Changing a minibinder against a bacterial class IV adenylate cyclase

The binder covers a helix near the C-terminus of its target, a bacterial class IV adenylate cyclase, along with the flanking loops and part of a strand. It meets this surface mainly with its first two helices. All structures and effects on binding here come from computation, not from laboratory measurement.

Target sequence: MKRNVEIKAAVADLAAIEEKAAKLADQGPTILEQEDVFFRCPHGRLKLRRLSDRAELIAYERPDAAGPKQSRYVVYRTDDPDGLQNALTLALGVRGVVRKRRTLYLIGATRVHLDRVEGLGDFVELEVLLAEGQDPGEGFAAAQHLMAELGISKGQLVEGAYIDLLEKP

Starting binder sequence: MDLTPLETAEIMSGMGEAAAEFYSLWIKLDEDDPESLARMIRFLADYFEKNPEKRDTPPFQKAMEYFDRLKAQLARVLQ

Predicted starting complex, target first:
């Protein structure tokens, strides 16, 4: 089971943030073109993610607790994403689609995502991977330290997934 | 009276599972909205009651200082 701490910020100048991230990075950039089709489902979230070289069905289980998201997730790689999407669309219906260009840098245990999101604009997402048994407070602290280094202010912070943000006018 | 990211990092570093709710309340905090202030005050009071073993740690002490400032701000807003 994977646990992460996530912080998301809307940014006006993604290139300036990238310049700072690149100086701090252990690895990167990795550029990903992602299309996530989300399906309606009674529990958690279900999406088909299309990348340039693969497609994956991803199911997430959402915990009750308010703390850092402990997500149980299953990734199923498919060789027939159109057929799978058609079947799931018929059975469940599409909630929505998120398309983005993501540039990824790795800084220690943190994934820094620089996202250009269709219909929403530019974002930075910090994802701190928690080691087994690691105190979630340490993850939030690490993310806040990096936020300060990248020059991200509190006023830029947002809550919610991109799919949630796209559904609001 | 708002916390900097580094101050929030110190407070949250000691909070364990409570850190996510603290973050959510902090990001939504409006110093002129008594309901917003009251929600954070109540959260911190509950956190302090449930974690007496942490009283002498710097993150806990910083959270108590913030709690006192929030109460003072709420009193000002309610006048």
């Amino acid at each position: 089971m994977k646990r992460n701490v996530e912080i998301k910020a809307a940014v006006a100048d993604l290139a300036a943030i990238e310049e700072k991230a690149a100086k701090l990075a252990d690895q990167g950039p990795t550029i990903l073109e992602q299309e996530d089709v989300f399906f309606r489902c009674p529990h958690g979230r279900l999406k088909l993610r299309r990348l340039s070289d693969r497609a994956e069905l991803i199911a997430y289980e959402r915990p009750d607790a308010a703390g850092p998201k402990q997500s149980r997730y299953v990734v199923y790689r498919t060789d027939d994403p159109d057929g799978l999407q058609n079947a799931l669309t018929l059975a469940l219906g599409v909630r929505g689609v998120v398309r983005k260009r993501r540039t990824l840098y790795l800084i220690g245990a943190t994934r820094v995502h620089l996202d250009r999101v269709e219909g929403l604009g530019d974002f930075v997402e910090l994802e701190v991977l928690l080691a087994e048994g690691q105190d979630p407070g340490e993850g939030f602290a690490a993310a806040q330290h990096l936020m300060a280094e990248l020059g991200i202010s509190k006023g830029q912070l947002v809550e919610g997934a991109y799919i949630d943000l796209l559904e609001k006018p | 009276m708002d916390l900097t990211p580094l101050e929030t990092a110190e407070i949250m570093s000691g909070m364990g599972e409570a850190a996510a709710e603290f973050y959510s309340l902090w990001i939504k905090l409006d110093e002129d909205d008594p309901e917003s202030l009251a929600r954070m005050i109540r959260f911190l009071a509950d956190y302090f009651e449930k974690n007496p073993e942490k009283r002498d740690t710097p993150p806990f002490q910083k959270a108590m200082e913030y709690f006192d400032r929030l109460k003072a701000q709420l009193a000002r807003v309610l006048q």

Every change is made to the binder. Each trial is compared with the reference, the best design so far.

1. E17D shortens a binder loop residue that rests against target P136. With E17D, the binder is expected to bind about as tightly. Aspartate keeps the charge but only grazes P136, suggesting that close contact here matters little. The reference stays.

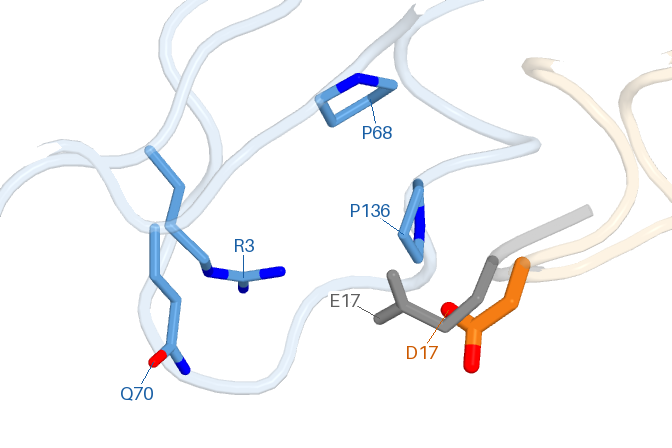
E17D near target R3, P68, Q70 and P136, with the old side chain gray, the new one orange and target residues blue. The close-ups each come from a single predicted structure, whose polar contacts are dashed; some don't hold up in repeat predictions, and the text doesn't count them.

2. T8S removes a methyl group from a first-helix residue that hydrogen bonds to target Q144. Predicted binding rises sharply. Serine keeps the bond, while binder P5 loses target M147 and binder A9 loses target H145. These contacts do not explain the gain. T8S enters the reference.

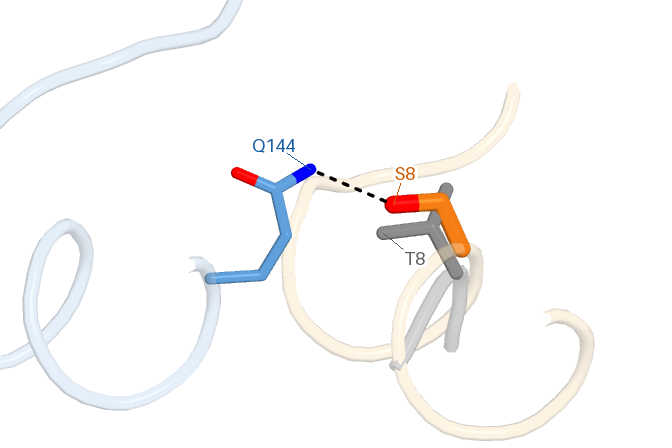
T8S beside target Q144.

3. Consider A20Q, in the second helix, where alanine nestles against target G67, P68 and F140. It greatly worsens predicted binding. Glutamine retains only F140, so the longer, polar side chain probably fits poorly beside the target's G67 and P68. Alanine stays.

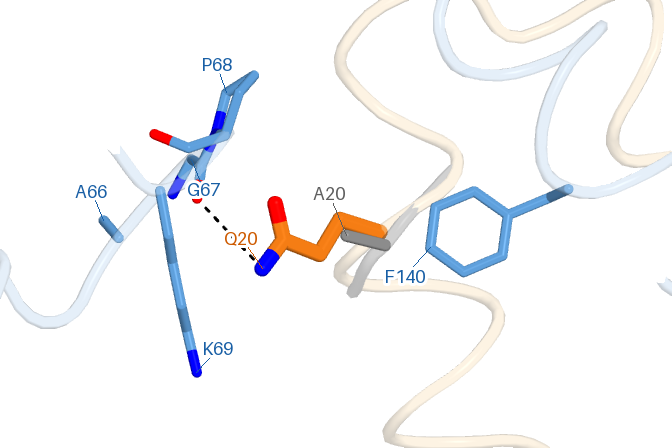
A20Q with target A66, G67, P68, K69 and F140.

4. Next comes D2N+L6D+S13V+E21L. Binder D2 forms a salt bridge with target K154, and L6 lies against target H145 and A148. Binder S13 brushes target D135, G137, E138 and A141, while E21 has no steady partner. In this variant, the modelled interaction is greatly weakened. No reliable placement of the binder emerges. Losing a salt bridge and charging a hydrophobic contact are plausible costs, but the changes cannot be separated. None is kept.

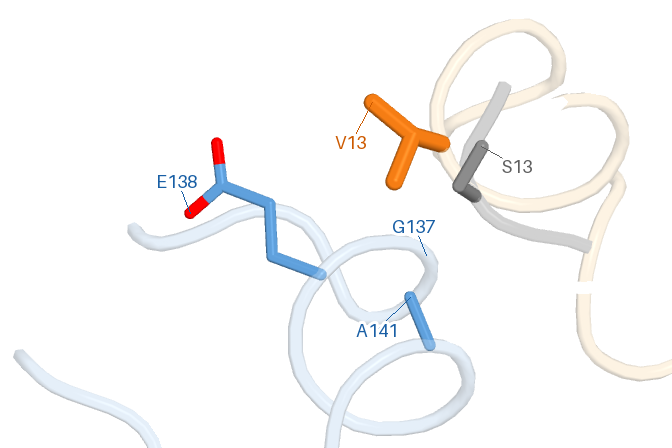
S13V near target G137, E138 and A141.

5. Y23A removes a second-helix ring that contacts target I7 and F140. The predicted outcome is a loss. Alanine touches target P68 and F140 but misses I7. Binder I27 trades target E159 for A66, G67 and K154, and two polar links disappear: binder E17 to target R3, and binder S24 to target E159. The tyrosine probably helps seat the helix, and it stays.

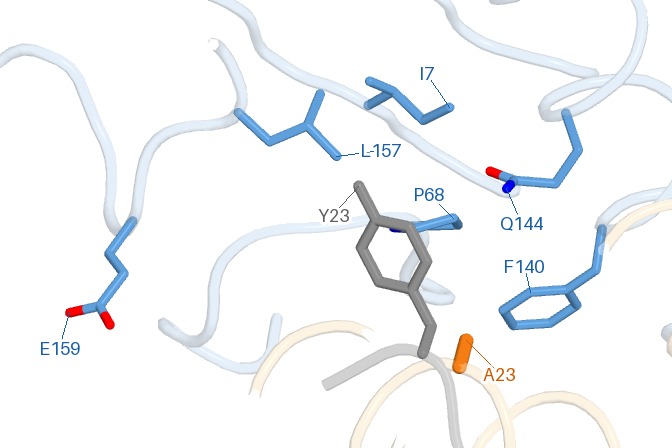
Y23A among target I7, P68, F140, Q144, L157 and E159.

6. M12L replaces a first-helix methionine lying against target F140 and Q144. With M12L, the binder is expected to bind more tightly. Leucine keeps F140 and exchanges Q144 for A141, while binder L6 loses target A148. A branched, less flexible side chain may fit this nonpolar patch better. M12L joins T8S in the reference.

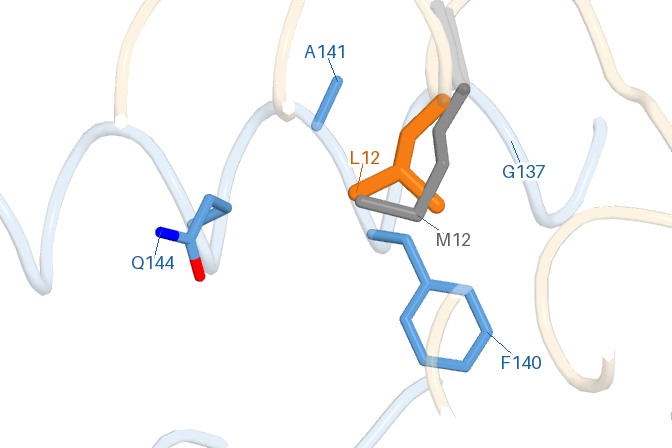
M12L with target G137, F140, A141 and Q144.

7. L29F enlarges a binder loop residue that just brushes target K154. Predicted binding stays about level. The ring also only skims K154, which gains contact with binder P5 and loses some with binder D2. Position 29 seems too peripheral for the extra bulk to help. The reference is unchanged.

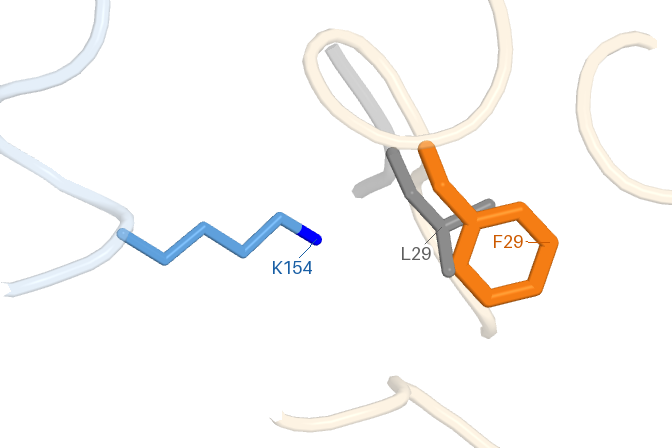
L29F near target K154.

8. Consider L6T+E17W+W26L+I27W. Binder L6 touches target H145, and E17 pairs with target R3 and rests against P136. Binder W26 lies against target Q144, K154 and L157, with a backbone hydrogen bond to K154, while I27 meets target L157 and E159. The combination greatly worsens predicted binding. T6 and L26 retain only glancing contacts. W17 touches target P68 and P136 without the salt bridge, W27 reaches target M147, S153, K154 and L157, and binder Y23 gains a hydrogen bond to target Q144. The new contacts apparently cannot offset the losses, though no single change can be blamed. All are dropped.

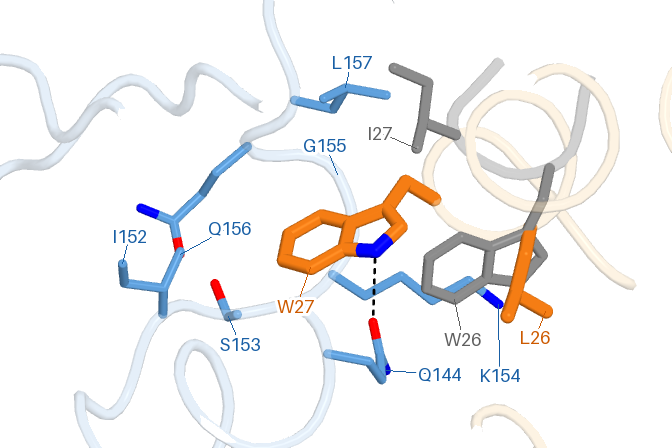
I27W and W26L with target Q144, I152, S153, K154, G155, Q156 and L157.

9. Y23F+W26Y+I27R+L29F alters the binder's tyrosine against target I7, F140 and L157, its tryptophan against Q144, K154 and L157, its isoleucine against L157 and E159, and its leucine near K154. The modelled interaction is much weaker. Y26 hydrogen bonds to target Q144 and K154, while R27 pairs with target E159 and bonds to the L157 backbone. However, F23 loses I7, Y26 loses L157, F29 remains marginal, and binder S24 loses its bond to E159. Added polar links may be poor substitutes for the lost packing. The reference stays.

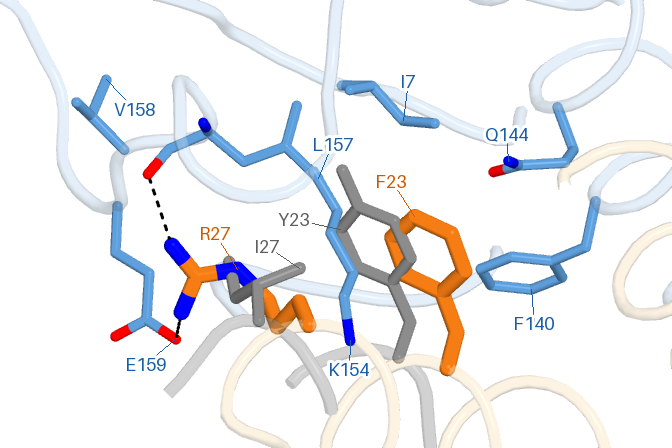
Y23F and I27R with target I7, F140, Q144, K154, L157, V158 and E159.

10. In A9Y+L12F+Y23L+K28N, the original binder A9 touches target A141 and Q144, L12 touches F140 and A141, Y23 touches I7, F140 and L157, and K28 grazes E159. The predicted outcome is a large loss. The binder finds no dependable position. Larger residues at 9 and 12 may crowd the target helix, but the Y23 ring is gone too, so the cause is unresolved. None is kept.

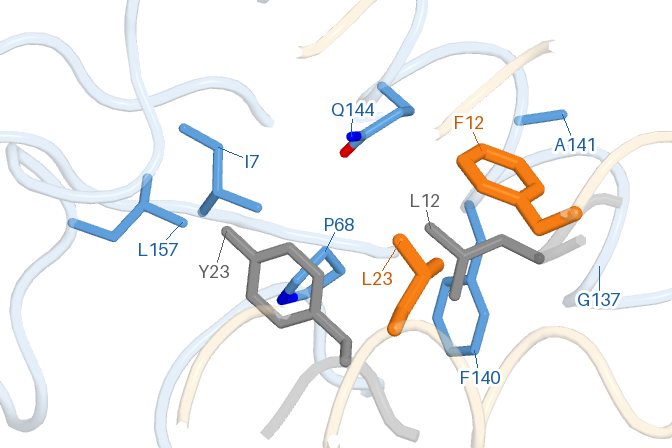
Y23L and L12F with target I7, P68, G137, F140, A141, Q144 and L157.

11. S8N+W26D+I27E+K28H replaces binder S8 and K28, which here only graze target Q144 and E159 respectively, along with W26 and I27, which both lie against target L157. With these changes, the binder is expected to bind far less tightly. Its placement is too uncertain to read contacts. Two acids beside hydrophobic L157 and acidic E159 are a plausible, unisolated cause. The reference holds.

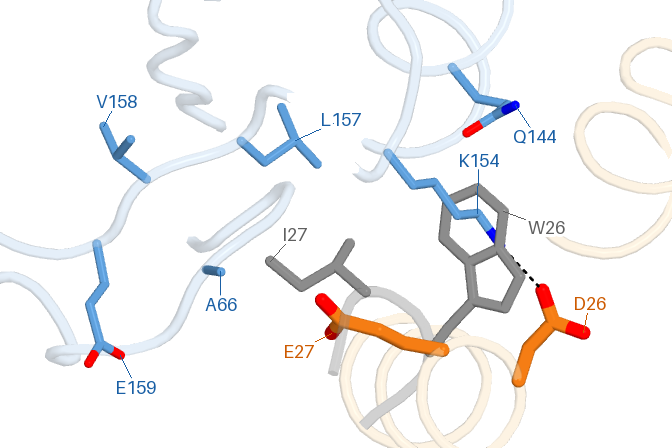
I27E and W26D with target A66, Q144, K154, L157, V158 and E159.

12. In P5F+I27V+D56E+R69S, the original binder P5 touches target A148 and I27 touches target L157 and E159, while D56 and R69 have no steady target partners. Predicted binding rises. F5 spreads across target Q144, M147, A148, I152, S153, K154 and L157. V27 keeps isoleucine's partners, and E56 and S69 make no steady contact. Filling this largely nonpolar site with a ring is an attractive explanation, but P5F is not tested alone. All four changes enter the reference.

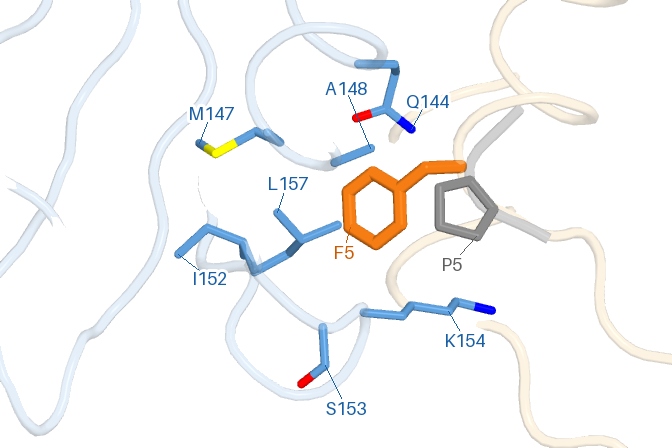
P5F among target Q144, M147, A148, I152, S153, K154 and L157.

13. Consider W26Q, where the tryptophan lies against target K154 and L157 and makes a backbone hydrogen bond with K154. It greatly worsens predicted binding. Glutamine still touches K154 but loses both the bond and L157, and binder G16 loses its backbone bond to target D135. The broad indole ring probably anchors this end of the helix, consistent with the earlier combinations that replace it. Tryptophan stays.

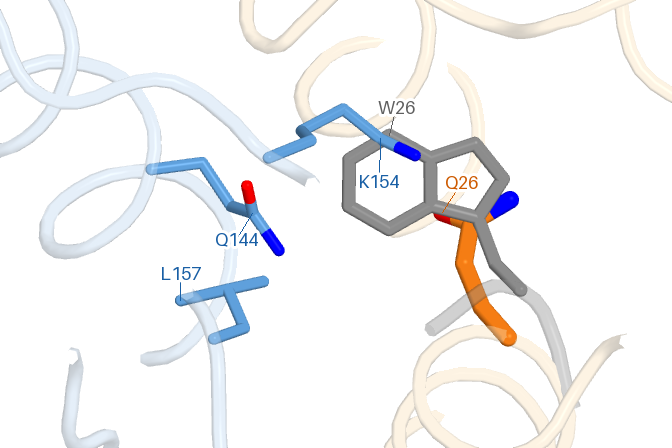
W26Q with target Q144, K154 and L157.

14. S69R restores arginine at a fourth-helix binder position with no steady target contact. The modelled interaction is essentially preserved. Arginine finds no partner either, although binder D2 regains packing against target K154. R69S therefore probably contributes little to the gain in trial 12. The reference keeps serine.

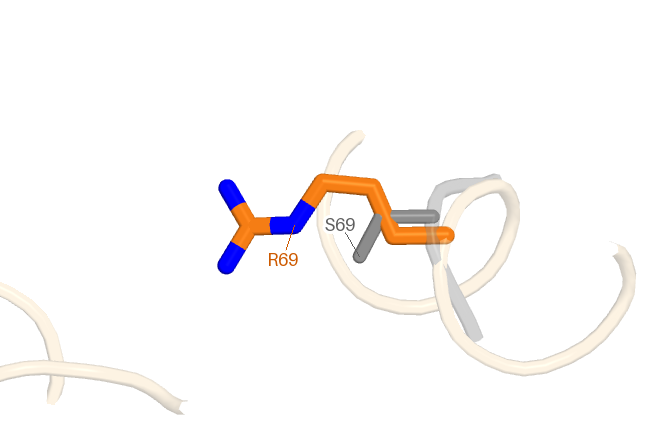
S69R, with no target residue close enough to be drawn.

15. F5M replaces the binder ring that spans target Q144, M147, A148, I152, S153, K154 and L157. The predicted outcome is little change. Methionine keeps these partners except A148 and I152, and binder L6 picks up A148. The site seems to accept a sizeable hydrophobic side chain whether or not it is aromatic. Phenylalanine stays.

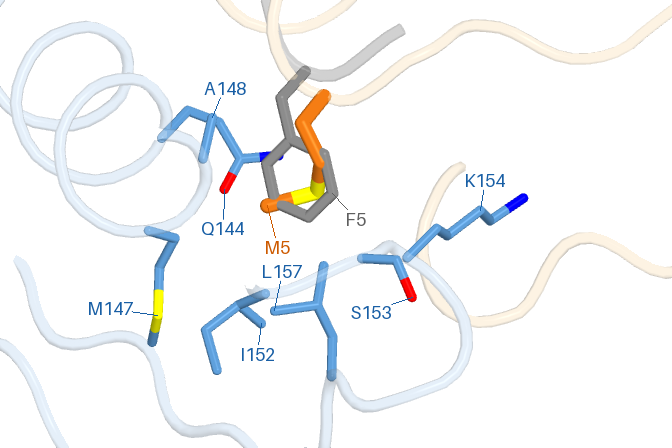
F5M among target Q144, M147, A148, I152, S153, K154 and L157.

16. Y23Q replaces the binder tyrosine now touching target I7, F140 and Q144. With Y23Q, the binder is expected to bind far less tightly. Glutamine keeps F140 and hydrogen bonds to Q144 but, like alanine, misses I7. A polar bond apparently cannot replace the tyrosine's packing. The reference stays.

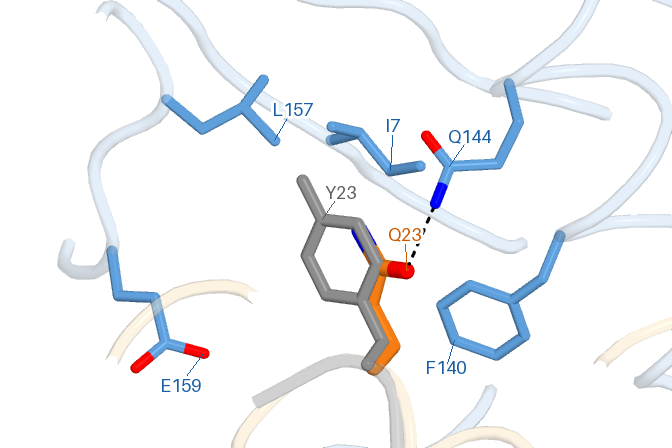
Y23Q with target I7, F140, Q144, L157 and E159.

The best design carries P5F+T8S+M12L+I27V+D56E+R69S. It is predicted to bind far better than the starting design, and its interface is modelled with confidence.

Final binder sequence: MDLTFLESAEILSGMGEAAAEFYSLWVKLDEDDPESLARMIRFLADYFEKNPEKRETPPFQKAMEYFDSLKAQLARVLQ

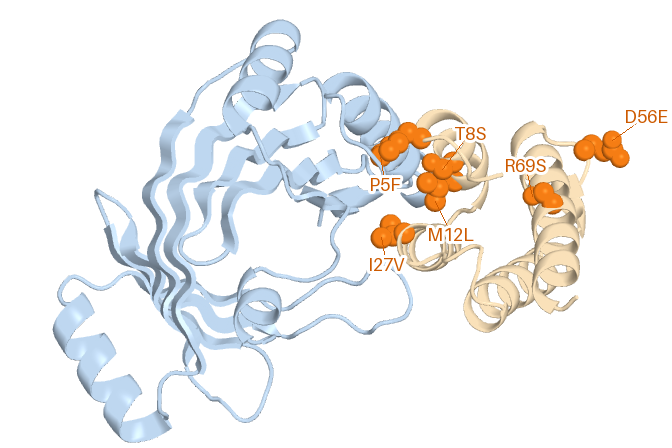
The final complex, with the target pale blue, the binder pale orange and side chains that differ from the start as orange spheres.

Against this target, the predictions favor hydrophobic packing around F140 and L157. On the binder's second helix, they favor Y23 reaching target I7 and F140, W26 lying against target K154 and L157, and a small alanine at 20 beside target F140. Isoleucine or valine at 27 covers target L157.

On the first helix, they favor serine over threonine at 8, facing target Q144, and leucine over methionine at 12, against target F140. Phenylalanine and methionine do about equally well at 5, near target M147. The final model also links binder D2, E17 and S24 to target K154, R3 and E159, respectively, though these links' individual worth is not established.

The changes tried alone at binder positions 17, 29 and 69 make little predicted difference. What the predictions argue against is a long polar residue at 20, or giving up the rings at 23 and 26, even in exchange for a new hydrogen bond.